# Fitting a nanobody to the charged surface of a thioesterase domain

A charged protein surface is already well served by water. To bind there, a partner must replace the hydrogen bonds it displaces, meet charge with opposite charge, and bury whatever nonpolar surface is available. The target here, a thioesterase domain-containing protein, poses this problem with a glutamate-bearing strand, neighbouring hydrophobic side chains, and a C-terminal tail rich in arginine and glutamate.

Target sequence: MKDFHFDAISAFENYEIEKMRDGHVVVTTKVVNSSLNYYGNAHGGYLFTLCDQISGLVVISLGLDGVTLQSSINYLKAGKLDDVLTIKGECVHQGRTTCVMDVDITNQEGRNVCKATFTMFVTGQRSEERRVRI

Starting nanobody: QLQLVESGGGLVQAGGSMRLSCAASGTSTAVSMGWHRQAPGKQRELVARISGDYTRYDDSVKGRFTISRDNTKNTVYLQMNSLKVEDTAVYYCAAKALVYTDGIIELKEYWGQGTQVTVSS

The two are predicted to dock like this:
């Protein structure tokens, strides 16, 4: 009988930014062992983390700072080890204090892995002198 | 605001090895760097790319070419082993960086001027 422990789940151990401009962000990443749940599928928290971080990059691509206010996510297909996931984020509404983002993850076959919506609370505007860290 | 300078090209016999270098300078930090090549009469194609520790290779060079990066010098290298005549091309360094202009933040791609690699039989 194995001892119980919580898995340490990581995200973005690897990534490539494919596009980041004016409320549109595309990032690719490969599913690795540290991103899997007990059943050998991509952990739901890992997939959520991908979506949440991309939502943050979408905010940054608009020249803004923000934090996650609310989200909804649907898990549509299991992610598997070595899958190449494409995370696409798009700002679909920009208000004075909030932005609404659609975020989709597809696998290397173009199948939907998950679909999410994020509401981001705008906390400020970025200056030209601030650097974006990856 | 990146400038890319390639070095290391030249003539080599088939089966030989060659190492290309690309140094990036400027006000931006590259988040991704890589190599493309263009053979005569063909379109420019990806050879290898590195972002952090994530590497990708074109199938035609897997097992023969290795991309690596020295983050302290903002320099990327392409070690080319077991060279074939088909590897003859102009090799271009490419880099992606996040650029700030008037409060707009976007990913931009920068290119070197290229270095000729010629593989003779």
């Amino acid at each position: 009988m194995k001892d119980f422990h919580f898995d340490a789940i990581s995200a973005f151990e690897n990534y490539e930014i494919e596009k980041m401009r004016d409320g549109h962000v595309v990032v690719t990443t490969k599913v690795v062992n540290s991103s899997l749940n007990y059943y050998g599928n991509a952990h739901g928290g890992y997939l959520f983390t991908l979506c949440d971080q991309i939502s943050g990059l979408v905010v940054i691509s608009l020249g803004l700072d923000g934090v996650t206010l609310q989200s909804s996510i649907n898990y549509l297909k299991a992610g598997k080890l070595d899958d190449v996931l494409t995370i696409k984020g798009e700002c679909v509404h920009q208000g004075r204090t909030t932005c609404v983002m659609d975020v989709d993850i597809t696998n290397q076959e173009g199948r939907n892995v998950c679909k999410a919506t994020f509401t981001m609370f705008v906390t400020g505007q970025r200056s030209e002198e601030r650097r974006v860290r990856i | 605001q990146l400038q890319l300078v390639e070095s290391g090209g030249g003539l080599v016999q088939a089966g030989g090895s060659m190492r290309l270098s690309c140094a990036a300078s400027g006000t931006s930090t590259a988040v991704s760097m890589g190599w493309h090549r263009q053979a005569p009469g063909k379109q420019r194609e990806l050879v290898a790319r590195i972002s952090g520790d994530y590497t990708r290779y074109d199938d035609s060079v897997k097992g023969r070419f290795t991309i690596s990066r020295d983050n302290t010098k903002n320099t990327v290298y392409l070690q080319m082993n077991s060279l074939k005549v088909e590897d003859t091309a102009v090799y271009y360094c490419a880099a992606k960086a996040l650029v700030y202009t008037d409060g707009i933040i976007e990913l931009k791609e920068y290119w070197g001027q290229g270095t000729q690699v010629t593989v003779s039989s």

All structures and binding effects here are computed predictions, not experimental measurements. Numbering runs sequentially along each chain, without an antibody scheme.

In the starting model, nanobody Ser32, Arg49 and Lys96 converge on target Glu16, while CDR3, the third binding loop, reaches target Met20, Ile60 and the tail. Each variant mutates the incumbent, the best nanobody so far, and replaces it only by ranking higher.

## Tyrosine 54 to glutamine, leucine 98 to methionine, glutamate 106 to tryptophan

Tyr54 lies against target Asn14, Tyr15 and Glu16; Leu98 touches target Met20, Val132 and Ile134; Glu106 forms a salt bridge with target Arg21. The variant ranks far lower and has no reliable binding pose. Losing both an aromatic ring and a charge pair may be responsible, but the effects cannot be separated.

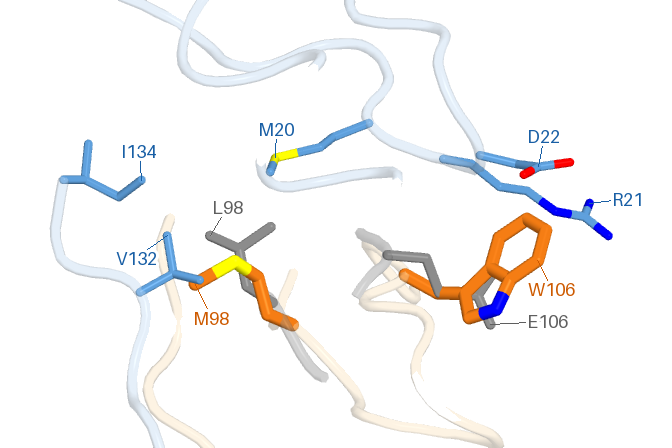
Leucine 98 to methionine and glutamate 106 to tryptophan, overlaid on the incumbent's pose near target Met20, Arg21 and Ile134, with old side chains gray, new ones orange and target residues blue. Only one of the repeated predictions is pictured each time, with dashes for its possible hydrogen bonds; the description keeps to bonds found in a majority of the models.

## Tyrosine 54 to isoleucine

This time only the ring covering target Asn14, Tyr15 and Glu16 is replaced. The variant is predicted to bind more weakly, and its placement is uncertain. Because isoleucine is also hydrophobic, the position probably depends on tyrosine's reach or flat shape.

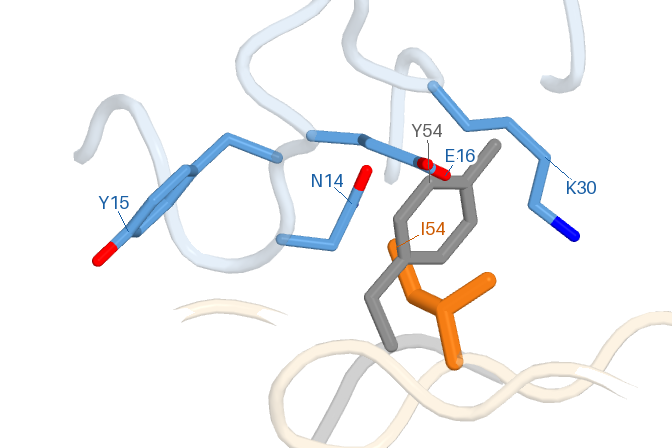
Tyrosine 54 to isoleucine, beside target Asn14, Tyr15, Glu16 and Lys30.

## Valine 31 to isoleucine, serine 51 to aspartate, aspartate 102 to alanine

Val31 touches target Ile134, Ser51 hydrogen-bonds to the backbone of target Tyr15, and Asp102 has no regular partner. The modelled interaction gets much weaker, with no dependable pose. One plausible cause is the new carboxylate at position 51, close to target Glu16.

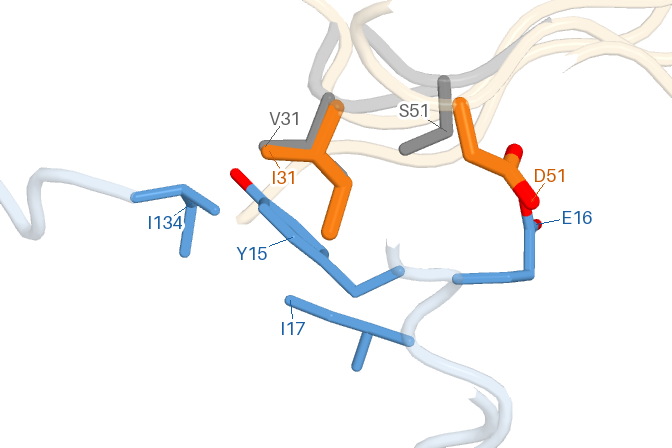
Valine 31 to isoleucine and serine 51 to aspartate, overlaid on the incumbent's pose near target Tyr15, Glu16 and Ile134.

## Serine 32 to aspartate, tyrosine 54 to asparagine, aspartate 102 to arginine

Ser32 hydrogen-bonds to target Glu16, which Tyr54 also touches; Asp102 makes no lasting contact. This combination is expected to hurt badly. Its geometry is unresolved, but Asp32 may repel the glutamate just as the ring's packing is lost.

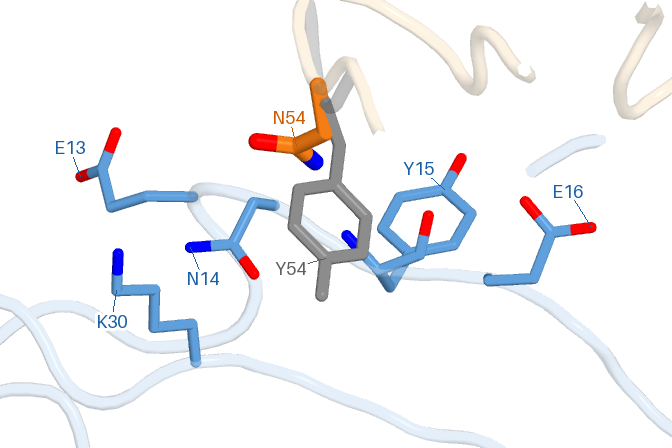
Tyrosine 54 to asparagine, overlaid on the incumbent's pose near target Asn14, Tyr15 and Glu16.

## Arginine 49 to glutamate, aspartate 102 to glutamate, isoleucine 105 to valine

Arg49 pairs with target Glu16, Asp102 is unengaged, and Ile105 rests on target Ile60. The variant ranks far lower and cannot be placed with confidence. The charge reversal at 49 is the likeliest cause, since the other mutations are conservative.

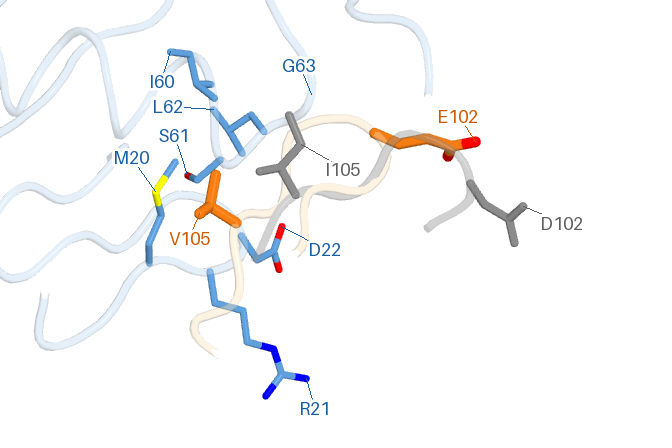
Isoleucine 105 to valine and aspartate 102 to glutamate, overlaid on the incumbent's pose near target Met20, Ile60 and Leu62.

## Serine 32 to arginine, serine 51 to tryptophan, glutamate 106 to leucine

The serines hydrogen-bond to target Glu16 and the Tyr15 backbone, respectively, and Glu106 pairs with target Arg21. Predicted binding is much weaker, with no settled pose. Bulky replacements may crowd the serine sites, and leucine cannot keep the salt bridge.

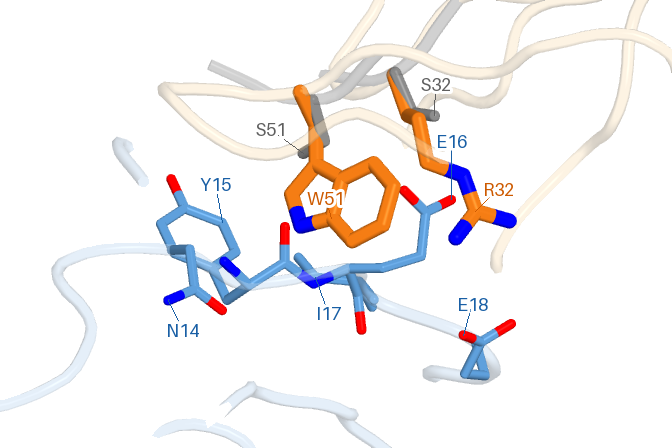
Serine 51 to tryptophan and serine 32 to arginine, overlaid on the incumbent's pose along target Asn14 through Glu18.

## Tyrosine 100 to valine

Tyr100 leans on Glu128 and Arg131 in the target's tail. The ranking is essentially unchanged, so the incumbent stays. Val100 touches target Arg131 and Val132, apparently trading one patch of packing for a comparable one.

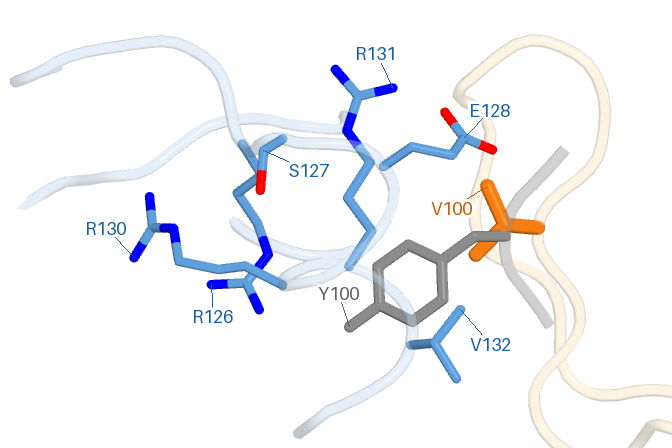
Tyrosine 100 to valine, beside target Glu128, Arg131 and Val132.

## Serine 28 to valine, isoleucine 104 to leucine, isoleucine 105 to valine

Of these residues, only Ile105 consistently touches the target, at Ile60. The variant is predicted to bind more tightly and becomes the incumbent. Leu104 now meets target Leu62, and Val105 reaches target Met20 as well as Ile60, while Val28 finds no stable partner. A better hydrophobic fit in CDR3 is the likely reason, although no single mutation can take the credit.

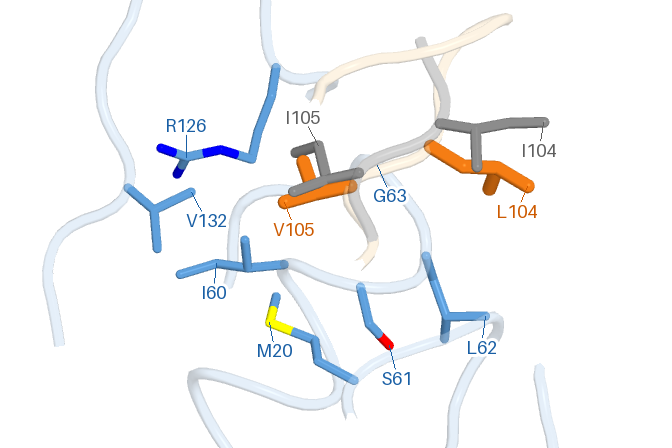
Isoleucine 104 to leucine and isoleucine 105 to valine, beside target Met20, Ile60 and Leu62.

## Serine 32 to lysine, isoleucine 50 to methionine, tyrosine 100 to threonine

Ser32 bonds to target Glu16, and Ile50 has no regular contact. Tyr100 now hydrogen-bonds to the backbone of target Arg126 and lies along Ser127 and Glu128. The variant ranks far lower, without a trustworthy pose. Lysine complements glutamate in charge but may be too long for position 32.

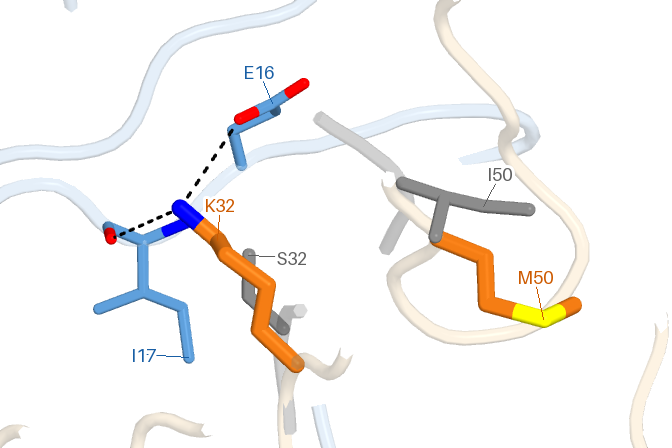
Serine 32 to lysine and isoleucine 50 to methionine, near target Glu16 and Ile17.

## Arginine 56 to tyrosine, lysine 96 to histidine, valine 105 to asparagine

Arg56 pairs with target Glu18 and bonds to target Thr28, Lys96 bridges target Glu16 and Glu18, and Val105 covers target Met20 and Ile60. The modelled interaction gets far weaker, and no clear pose emerges. The variant probably leaves the glutamates short of positive partners while putting an amide against nonpolar surface.

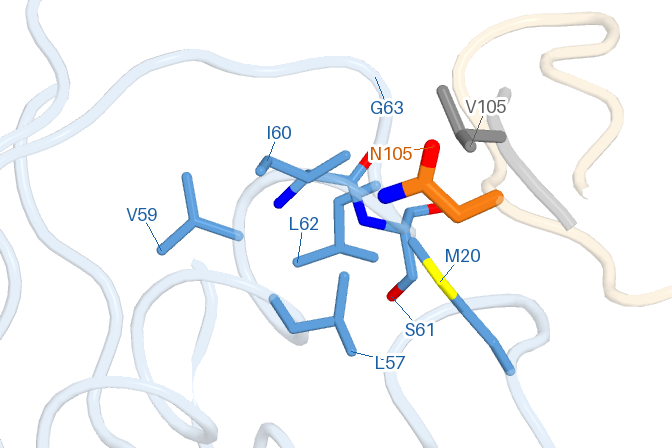
Valine 105 to asparagine, overlaid on the incumbent's pose near target Met20, Ile60 and Ser61.

## Serine 32 to isoleucine, tyrosine 100 to tryptophan, leucine 107 to aspartate

Ser32 engages target Glu16, and Tyr100 the tail. Leu107 lies along target Ile17 through Met20, bonding backbone to backbone with the latter. Together the mutations are expected to hurt severely. The pose is uncertain, but Ile32 lacks a hydroxyl, and Asp107 would bring negative charge near target Glu18.

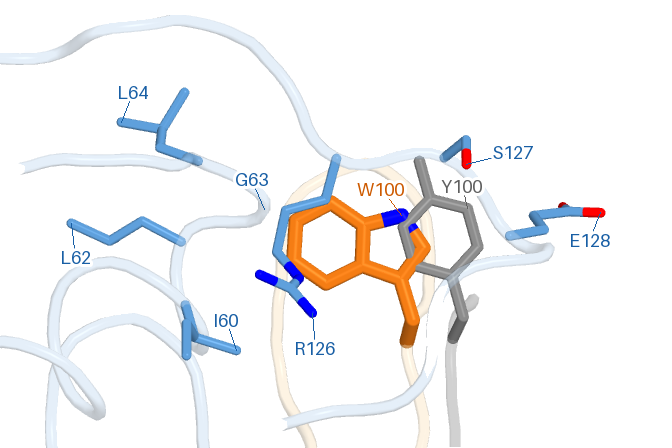
Tyrosine 100 to tryptophan, overlaid on the incumbent's pose near target Leu62, Arg126 and Glu128.

## Arginine 49 to asparagine, tyrosine 100 to lysine, leucine 107 to arginine

In this incumbent, Arg49 pairs with target Glu16 and Glu18, Tyr100 meets the tail, and Leu107 covers the strand. The variant ranks far lower and has no dependable placement. Positive charge added elsewhere apparently cannot replace Arg49's salt bridges and Leu107's packing.

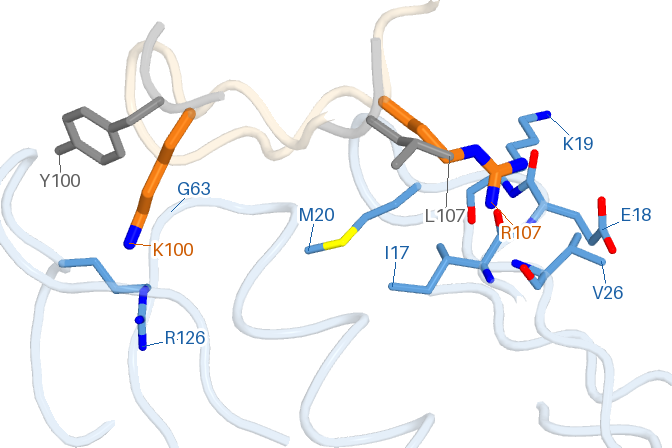
Leucine 107 to arginine and tyrosine 100 to lysine, overlaid on the incumbent's pose near target Glu18, Met20 and Arg126.

## Aspartate 53 to threonine, threonine 101 to valine, lysine 108 to glutamine

None of these residues holds a lasting contact with the target. The modelled interaction gets stronger, and all three mutations are carried forward. Thr53 hydrogen-bonds to the backbone of target Glu13, while Val101 and Gln108 remain unengaged. The unchanged Tyr100 gains hydrogen bonds to target Arg126 and the Ser127 backbone, plus contact with Val132. Removing a negative charge near target Glu13 may help, though that mutation is not tested alone.

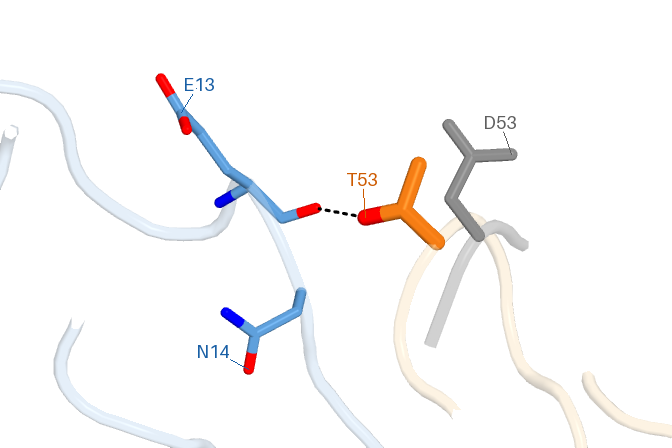
Aspartate 53 to threonine, beside target Glu13 and Asn14.

## Valine 28 to lysine, tyrosine 100 to lysine, leucine 107 to methionine

Val28 grazes target Arg130, Tyr100 engages target Arg126 through Glu129 and Val132, and Leu107 covers target Ile17, Glu18 and Met20. The variant is predicted to bind much more weakly.

Lys28 has no regular partner, and Lys100 manages only target Glu128 and the Arg126 backbone. Met107 keeps the backbone bond but packs against target Ile17 alone. Nanobody Leu98, Gly103 and Val105 also lose contacts with the tail, suggesting a general loosening of CDR3.

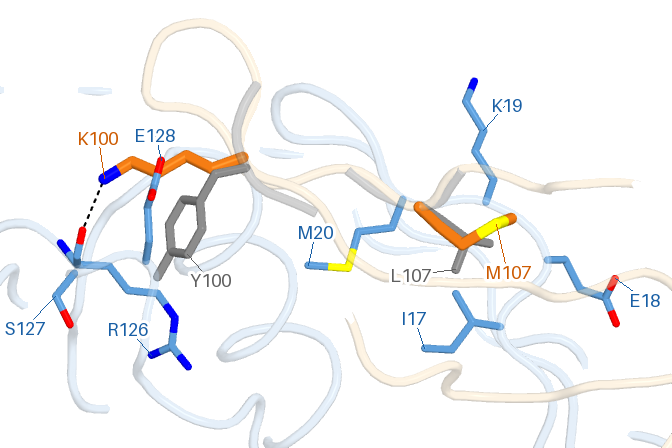
Tyrosine 100 to lysine and leucine 107 to methionine, beside target Ile17, Met20, Arg126 and Glu128.

## Threonine 55 to isoleucine

Thr55, in CDR2, has no consistent target contact. The variant ranks higher and becomes the incumbent. Ile55 has none either, but nearby Thr53 gains packing and a backbone-to-backbone hydrogen bond with target Glu13. The benefit therefore seems indirect, perhaps through the shape of the loop.

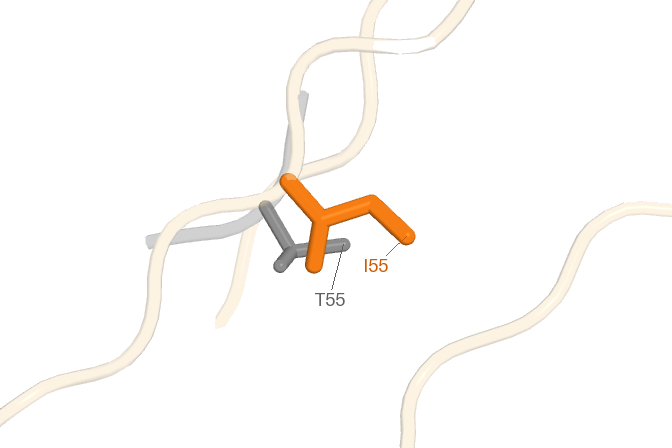
Threonine 55 to isoleucine, with no target residue close enough to draw.

## Valine 28 to threonine, tyrosine 54 to glutamate, tyrosine 100 to glutamate

Val28 brushes target Arg130, Tyr54 now spans target Asn14 through Glu16 and Thr28 through Lys30, and Tyr100 lies along the tail. The modelled interaction gets much weaker.

Glu100 forms salt bridges with target Arg126 and Arg130, but Glu54 touches only target Asn14, and nanobody Thr28 is unengaged. Ser51 shifts its hydrogen bond from target Tyr15 to Glu16, and Thr53 loses its backbone pairing. The new charge pairs apparently cannot offset the disruption of CDR2.

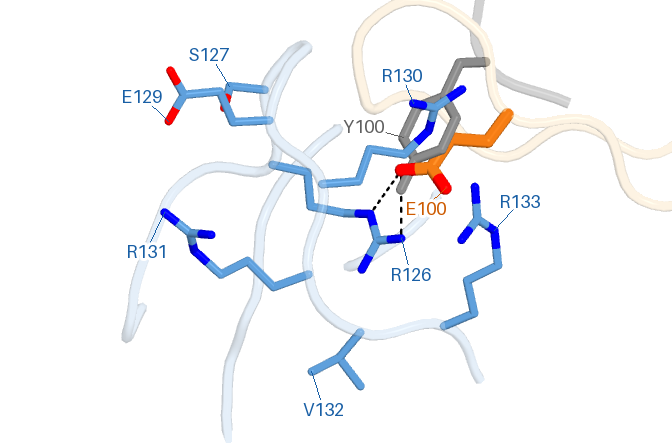
Tyrosine 100 to glutamate, beside target Arg126, Glu129 and Arg130.

## Threonine 29 to isoleucine

Thr29, in CDR1, makes only glancing contact with target Arg131. Predicted binding stays about the same, and the mutation is not kept. Ile29 does rest against that arginine, but contact with a presumably mobile side chain may be worth little.

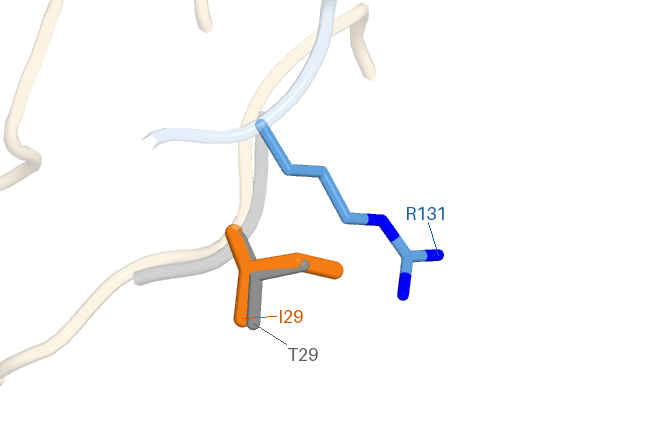
Threonine 29 to isoleucine, beside target Arg131.

## Tyrosine 54 to histidine, arginine 56 to histidine, valine 105 to tryptophan

Tyr54 covers the patch around target Tyr15, and Arg56 pairs with target Glu18. Val105 touches target Met20, Ile60 and Val132 and shares a backbone hydrogen bond with Ser61. The variant ranks far lower.

His54 reaches only target Asn14, His56 loses the salt bridge, and Ser51 and Thr53 again lose bonds to the target backbone. Trp105 touches more of the tail but gives up target Met20 and Ser61. The extra bulk seems a poor exchange for these losses.

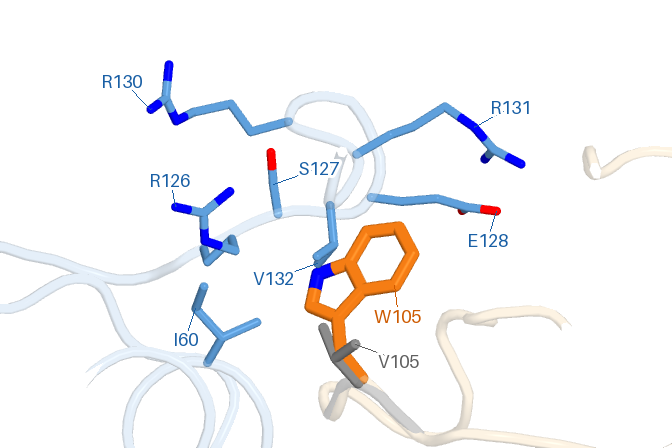
Valine 105 to tryptophan, beside target Ile60, Arg126, Glu128 and Val132.

## The resulting nanobody

The best design is the incumbent established by threonine 55 to isoleucine. It also carries Val28, Thr53, Val101, Leu104, Val105 and Gln108. It ranks far higher than the start, and its interface is predicted with confidence.

Final sequence: QLQLVESGGGLVQAGGSMRLSCAASGTVTAVSMGWHRQAPGKQRELVARISGTYIRYDDSVKGRFTISRDNTKNTVYLQMNSLKVEDTAVYYCAAKALVYVDGLVELQEYWGQGTQVTVSS

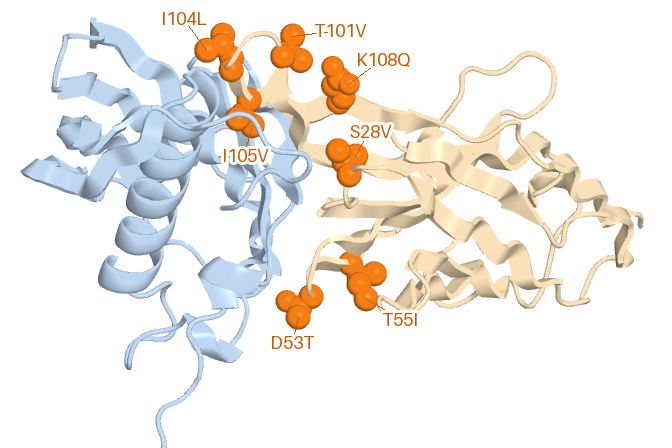
The final complex, with the target pale blue, the nanobody pale orange and side chains that differ from the start as orange spheres.

## What this target wants from a binder

The predictions favor well-placed positive charge against target Glu16 and Glu18, supplied by nanobody Arg49, Arg56 and Lys96, with Glu106 answering target Arg21. They favor small hydrogen-bonding residues at nanobody positions 32, 51 and 53, tyrosine at 54, and isoleucine at 55. Only the last two preferences rest on single mutations; the others are inferred from contacts and combined changes.

In CDR3, the models favor moderately sized aliphatic side chains: Leu98, Leu104, Val105 and Leu107 together cover target Ile17, Met20, Ile60, Leu62, Val132 and Ile134. Nanobody Tyr100 engages the tail extensively in the final model, although valine serves about equally well in the starting design.

The predictions argue against acidic or bulky replacements for the serines facing the target strand, against removing the basic residues that pair with its glutamates, and against giving up Tyr54. Variants with polar or oversized side chains at nanobody position 105, or charged ones at 107, also rank far lower, though always in company with other mutations.